Designing a nanobody against a NIPSNAP domain-containing protein

The target, a NIPSNAP domain-containing protein: MIVDHRVYTIRPTRVADWVALYREKGYPLQERYLGRCLGWYVPVEGRHDQVVHLWAYEDQADRERRRAALYADPDWQAYLAEMKRADLLLTMENRILAPTDFSPVP

The starting nanobody, numbered sequentially along its chain: EVQLVESGGGLVQAGGSLRLSCAASGFTFRFYIMGWYRQAPGKQRVVVASINFNGRTEYPDSVKGRFTISRDNAKNTVYLQMNSLKPEDTAVYYCAKESAAKPLEFDHWGQGTQVTVSS

Structure prediction before any mutation:
């Protein structure tokens, strides 16, 4: 099992706008194609201009195949174009993590 | 080796209910979409339910509202609750596993369990 830990930085004051567009058009497609969503978060303290989300996969090859299928969907491409026009996203960062033997099994 | 073993089929009167079970082994169950297919005599095998790892389900209109798929990841088991059964639901029902190579496509089926709905 691997976990893709993703952190996006959004224009200050615009996080709610980004979340609304993602909830409506982005998340349903990711939920259909990607692995298991372990959680989707906004910080209560610290960097209030960020969103944090985690996805579990069997391995890196599983992640690559599922992401390729997502990116081949025309609705996903339409969402990416709308998000580009909205110009709300400043940076995207991720880490590929392995769980320890004492991590709760998702 | 992937194994899918269906059970719970049988003969039932129209309007009745059945619950199918599928015991899965030979793969890490919680990482795969699971489904139910059926095949009536002389027809192609068709999907009647699917469930992903987040519990999201999909059904064709012919069974929507009557059939419910569920999964128990701790027991490596997928279920199909069939209510308000009709004679046209008579078929062999197959448990199905998502392809490791082609996401959202199914590539393994069990031996099937017969469901017969009498008038």
């Amino acid at each position: 099992m691997i976990v893709d830990h993703r952190v996006y930085t959004i224009r200050p004051t615009r996080v709610a706008d980004w979340v609304a567009l993602y909830r409506e058009k982005g998340y349903p497609l990711q939920e259909r194609y990607l692995g298991r969503c372990l959680g989707w978060y906004v910080p209560v303290e610290g960097r209030h201009d960020q969103v944090v989300h985690l996805w579990a996969y069997e391995d890196q090859a599983d992640r690559e195949r599922r992401r390729a299928a997502l990116y081949a969907d025309p609705d996903w491409q339409a969402y990416l174009a709308e998000m580009k026009r909205a110009d709300l996203l400043l940076t995207m960062e991720n880490r590929i993590l392995a769980p320890t033997d004492f991590s709760p099994v998702p | 080796e992937v194994q899918l073993v269906e059970s719970g089929g049988g003969l039932v009167q129209a309007g009745g209910s059945l619950r199918l079970s599928c015991a899965a082994s030979g793969f890490t169950f919680r990482f795969y979409i699971m489904g139910w297919y059926r095949q009536a005599p002389g027809k192609q095998r068709v999907v009647v339910a699917s469930i992903n790892f987040n519990g999201r389900t999909e059904y064709p209109d012919s069974v929507k509202g009557r059939f419910t798929i569920s999964r128990d990841n701790a027991k490596n088991t997928v279920y199909l609750q069939m209510n308000s059964l009709k004679p046209e639901d008579t078929a062999v029902y197959y448990c199905a596993k998502e392809s490791a190579a082609k996401p959202l496509e199914f590539d393994h089926w069990g031996q099937g369990t017969q469901v017969t709905v009498s008038s």

All structures and effects on binding described here come from computation, not measurement.

1. Binder N52, in CDR2, hydrogen-bonds to both the side chain and the backbone of target E31. What does N52T do? Predicted affinity decreases sharply, and the starting design remains the incumbent. The mutant cannot be placed reliably on the target, perhaps because the shorter threonine cannot reproduce both bonds in this version of the loop.

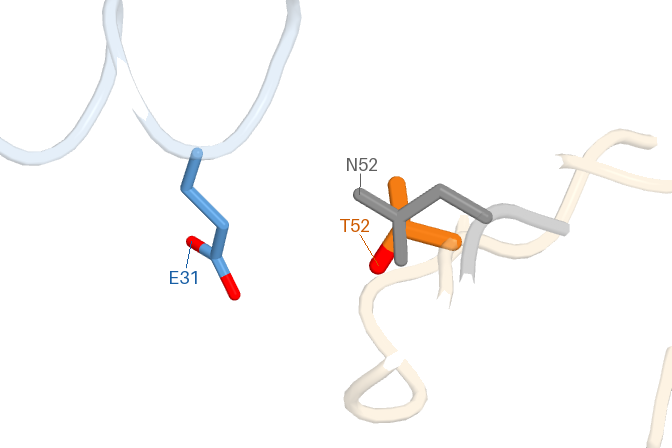
N52T beside target E31, with the old side chain gray, the new one orange and the target residue blue. Dashes in these pictures mark polar contacts in a single prediction; a bond that most other predictions lack is treated as absent in the text.

2. Binder F31 lies against target M1, A56, Y57 and E58, binder I33 grazes target R32, and binder L104 rests on target R32 and Y33. How does F31I+I33A+L104G fare? It is computed to be strongly unfavorable, with no dependable binding mode. All three side chains shrink, so lost nonpolar packing is a plausible cause, though no single substitution can be blamed.

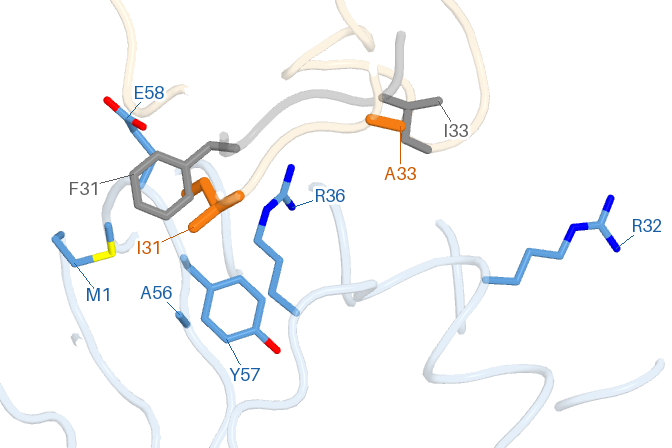
F31I and I33A with target M1, R32, A56, Y57 and E58.

3. What follows from T28R+E98Q+P103W, when binder T28 hydrogen-bonds to target E58, binder E98 forms a salt bridge with target R66, and binder P103 sits against target R65, R66 and A69? The combination is predicted to diminish binding greatly. Its contacts are uncertain, but removing a charge pair and placing a bulky indole against the target helix could both be costly.

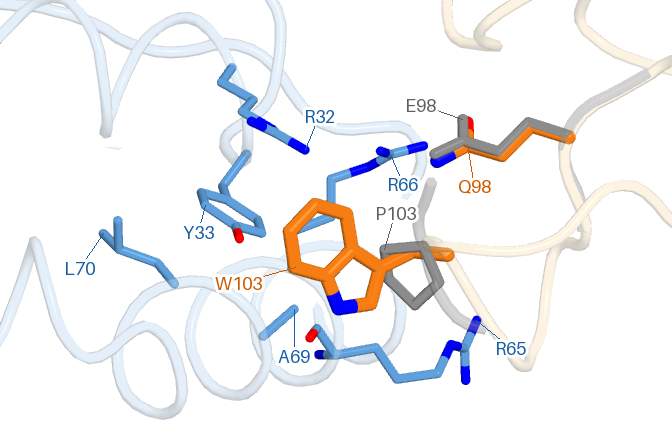
P103W and E98Q, overlaid on the incumbent's pose, near target R65, R66 and A69.

4. Binder R30 holds a positive charge close to target R36, while binder F53 touches target L34, G35, R36 and R66. Which way does R30Q+F53A move the prediction? Predicted affinity increases, and this mutant becomes the incumbent. Q30 hydrogen-bonds to target R36, and binder Q30, A53 and F31 all lie against that arginine. Binder N54 trades its bond to target E31 for one to the backbone of target G35. Relief of charge repulsion is a likely contributor, although removing the ring may also let CDR2 settle.

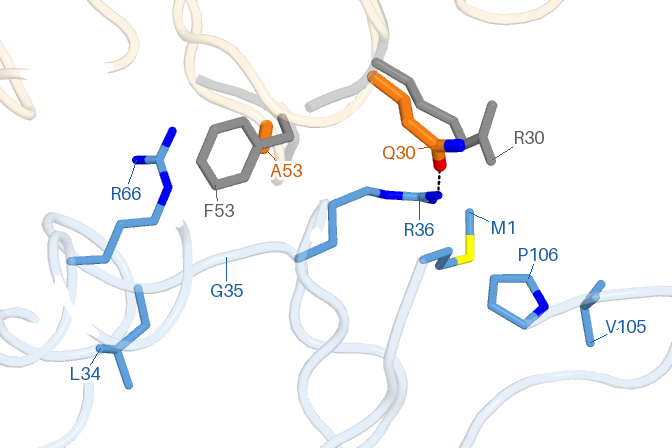
R30Q and F53A around target L34, G35, R36 and R66.

5. Binder Y32 touches and hydrogen-bonds to target E58, and binder P103 meets the helix bearing target R66 and A69. What is the effect of Y32H+P103Q? Against the new incumbent, it is computed to be very unfavorable, and no trustworthy complex emerges. Histidine may fall short of the glutamate, while glutamine gives up the rigidity that proline lends CDR3.

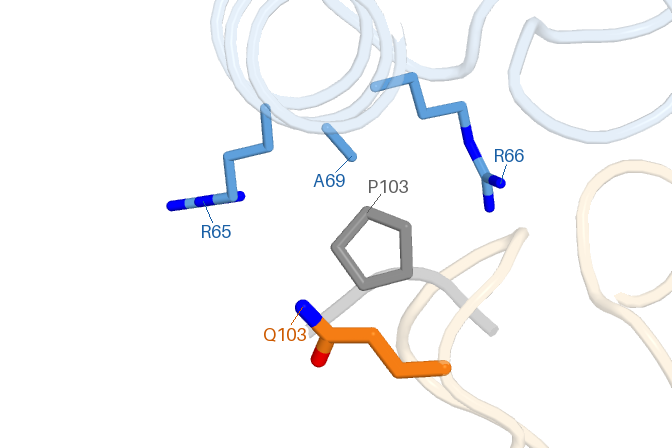
P103Q, superimposed on the incumbent's pose, with target R65, R66 and A69.

6. Binder Y32 bonds to target E58, binder N54 to the backbone of target G35 and C37, and binder R56 pairs with the charge of target E31. What happens with Y32W+N54I+R56Y? A large decrease in predicted affinity follows, with the geometry left unresolved. Lost polar contacts may explain it, since an isoleucine side chain cannot hydrogen-bond and tyrosine cannot supply the salt bridge.

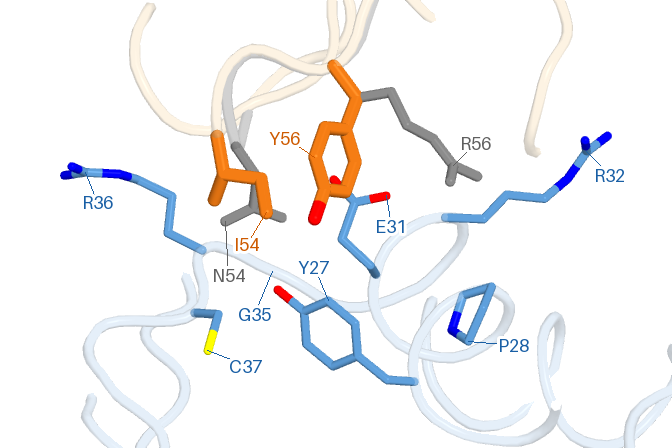
N54I and R56Y, placed on the incumbent's pose, near target E31, G35, R36 and C37.

7. Does L104I matter, given that this CDR3 leucine leans on target R32 and Y33? Predicted affinity is essentially unchanged, so the incumbent stays. Isoleucine reaches the same two residues, and binder N54 regains a hydrogen bond to target E31. This patch seems indifferent to where the aliphatic side chain branches.

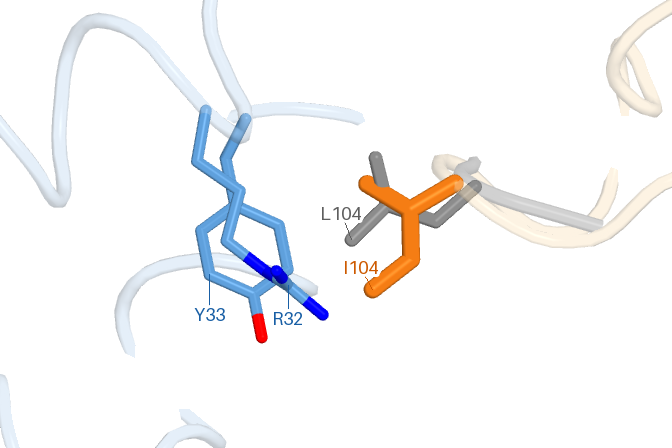
L104I against target R32 and Y33.

8. Binder F31 now covers target M1, R36, A56, Y57 and E58, binder N52 bonds twice to target E31, and binder L104 contacts target R32 and Y33. Where does F31I+N52F+L104A land? It is computed to be roughly neutral and is not kept. I31 retains those neighbors except R36, F52 lies against target E31 and R32, and A104 keeps both partners. Elsewhere, binder N54 gains bonds to target Y27 and E31 but loses its bond to G35, so gains and losses may cancel. Evidently F31I, also present in the second mutant, can be tolerated in some settings.

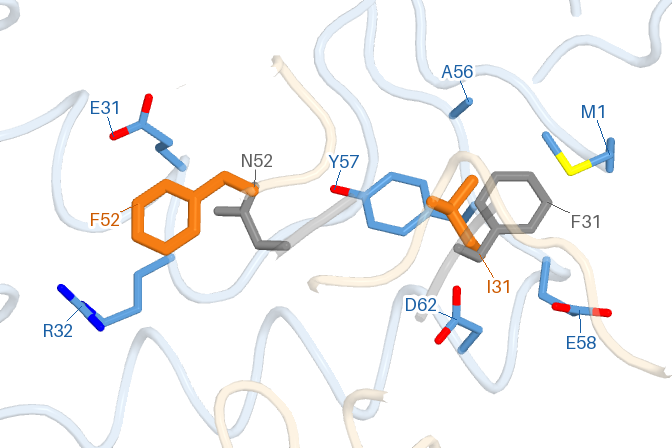
F31I and N52F with target M1, E31, R32, A56, Y57 and E58.

9. Binder N52 bonds to target E31, and binder N54 touches the same glutamate while bonding to the backbone of target G35 and C37. How does the interface respond to N52H+N54E? The pair is predicted to diminish binding severely. No reliable structure shows why, but a new negative charge beside target E31 probably repels it, and glutamate cannot donate hydrogen bonds as asparagine does.

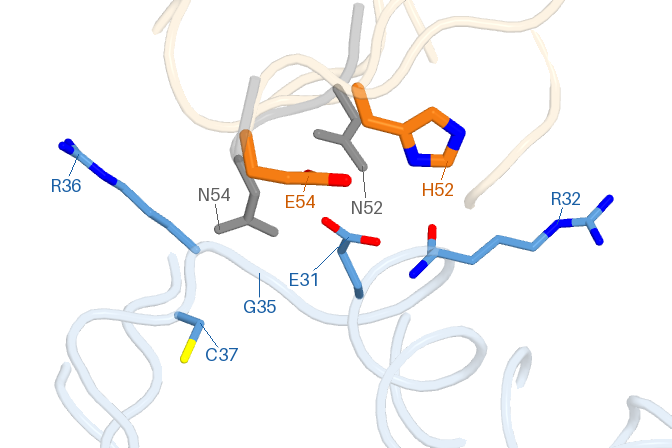
N52H and N54E near target E31, G35, R36 and C37.

10. What comes of T28L+F31N+R56Y, where binder T28 bonds to target E58, binder F31 covers the patch around target Y57, and binder R56 forms a salt bridge with target E31? Predicted affinity decreases steeply, and the nanobody finds no convincing placement. Leucine lacks the bonding hydroxyl, asparagine offers little nonpolar surface, and tyrosine has no charge; any of these could contribute.

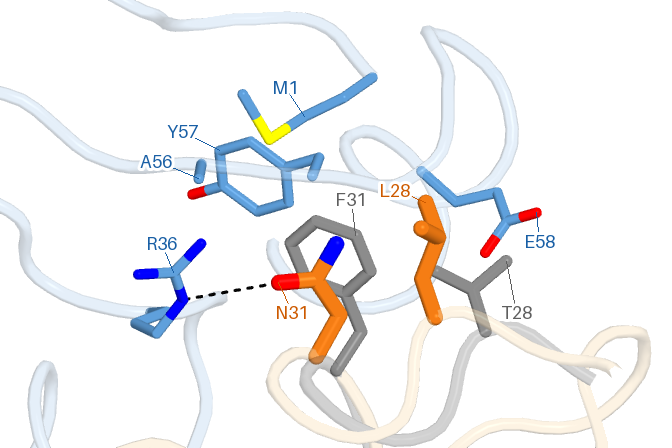
T28L and F31N beside target M1, A56, Y57 and E58.

11. The binder has its own E58, in CDR2, which makes no lasting contact with the target. What does shortening it through E58D do? Computed binding stays about level, and the incumbent is retained. Aspartate also makes no steady contact and carries the same charge, which likely explains the indifference.

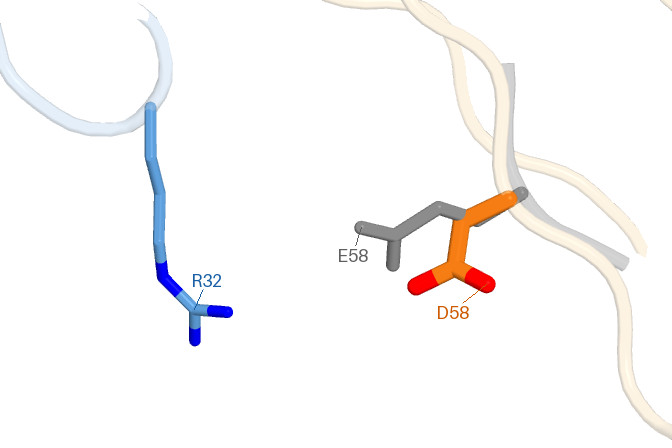
Binder E58D with target R32.

12. Binder Y32 hydrogen-bonds to target E58, and binder P103 rests on target R65, R66 and A69. What should we expect of Y32F+P103Y? This mutant is computed to be highly unfavorable, and its contacts cannot be assigned. The missing hydroxyl at position 32 or the large ring at 103 may be responsible, but neither is tested alone.

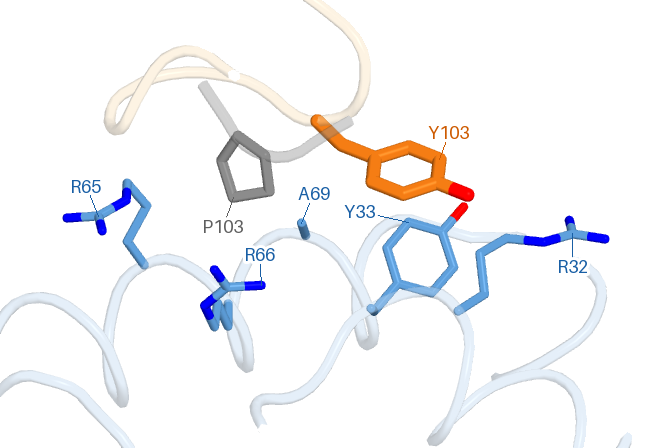
P103Y near target R65, R66 and A69.

13. Binder N52 still bonds to the side chain and backbone of target E31. What does N52T do in an incumbent carrying R30Q+F53A? Here it is predicted to boost binding, and it is carried forward. T52 keeps one hydrogen bond to target E31 and nestles against target E31 and R32, while binder N54 takes over the bond to the E31 backbone. The same substitution is strongly unfavorable in the first mutant's prediction, so its effect depends on the background. Possibly the small neighboring A53 permits an adjustment that F53 prevents.

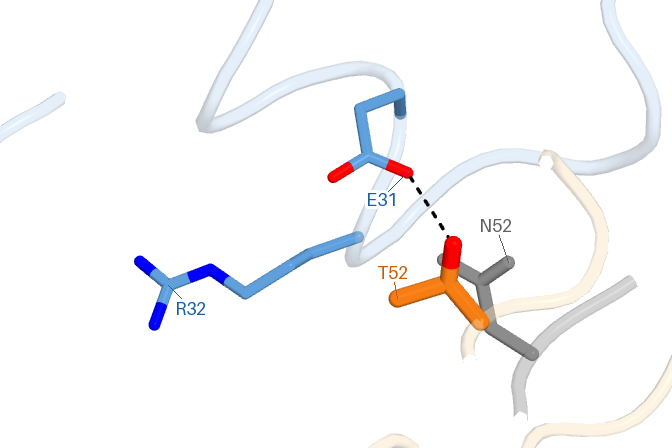
N52T with target E31 and R32.

14. Binder F31 spreads over target M1, R36, A56, Y57 and E58, and its backbone bonds to target R66. How is F31D received? Predicted affinity decreases greatly, leaving no well-defined complex. Aspartate probably fails to cover this patch, and it also brings a negative charge close to target E58.

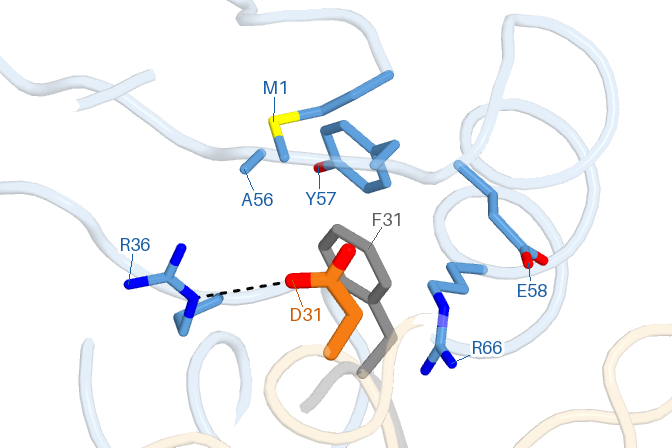
F31D among target M1, R36, A56, Y57, E58 and R66.

15. Binder F31 occupies that same patch, binder R56 has its salt bridge to target E31, and binder E58 only brushes target R32. What about F31L+R56N+E58K? The set is computed to be favorable and gives the next incumbent. L31 preserves the backbone bond and all the packing except that with target R36, and N56 touches and hydrogen-bonds to target E31. Binder A53 and N54 pick up packing with target R36 and C37, respectively. A closer CDR2 fit may be the reason, but the credit cannot be divided. K58 sits near the like charge of target R32, a contact that does not explain the gain.

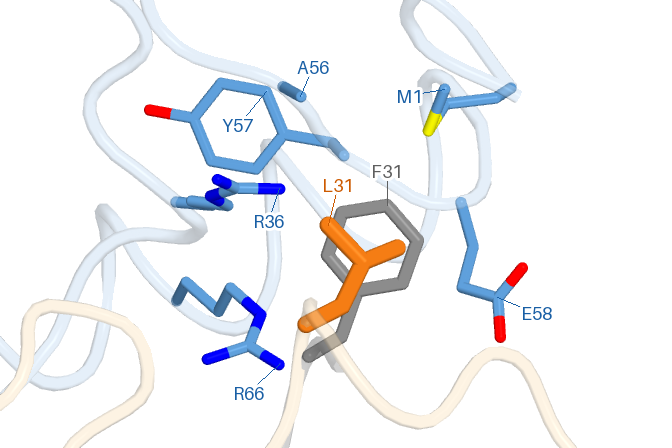
F31L among target M1, R36, A56, Y57, E58 and R66.

16. Binder Q30 hydrogen-bonds to target R36, binder A53 lies against that arginine, and binder K58 is near target R32. What results from Q30I+A53W+K58E? Together they are predicted to diminish binding substantially, and the incumbent stands. The mutant's placement is uncertain, but isoleucine forfeits the hydrogen bond and tryptophan may crowd target R36.

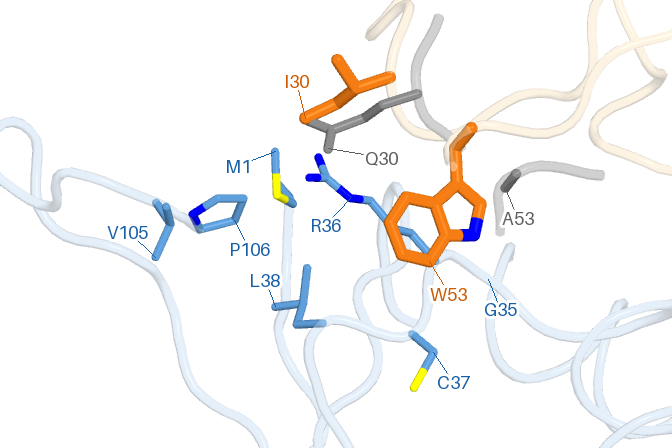
Q30I and A53W around target G35, R36, C37 and P106.

The best design carries R30Q+F31L+N52T+F53A+R56N+E58K. Its interface is modelled with confidence, and its predicted binding is far better than that of the starting nanobody.

Its sequence: EVQLVESGGGLVQAGGSLRLSCAASGFTFQLYIMGWYRQAPGKQRVVVASITANGNTKYPDSVKGRFTISRDNAKNTVYLQMNSLKPEDTAVYYCAKESAAKPLEFDHWGQGTQVTVSS

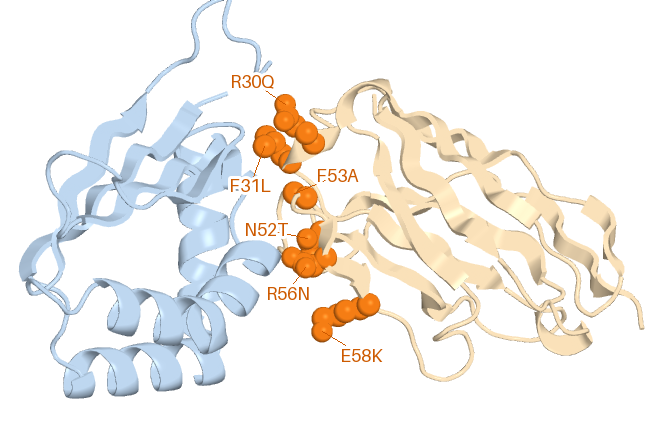
The final complex, with the target pale blue, the binder pale orange and the substituted side chains as orange spheres.

What, then, does this target want from a binder? In CDR1, the predictions favor a hydrophobic side chain at position 31 to cover target M1, A56, Y57 and E58. Leucine, phenylalanine and, in one setting, isoleucine all serve. Binder T28 and Y32 offer hydroxyls to target E58, and a neutral, polar Q30 engages target R36.

In CDR2, the favored arrangement is compact and mostly polar. Binder T52 and N56 hydrogen-bond to target E31, a small A53 fits against target R36, and N54 bonds to the backbone of target E31, G35 and C37. Threonine at 52 is favored only once R30Q+F53A is in place. In CDR3, P103 rests on target R66 and A69, the backbone of binder A100 bonds to target R65, and an aliphatic residue at 104 meets target R32 and Y33.

The predictions argue most directly against aspartate at binder position 31. More tentatively, because the evidence comes from combined substitutions, they discourage arginine at 30, glutamate or isoleucine at 54, large aromatic rings at 53 or 103, glycine at 104, and replacing Y32 or P103.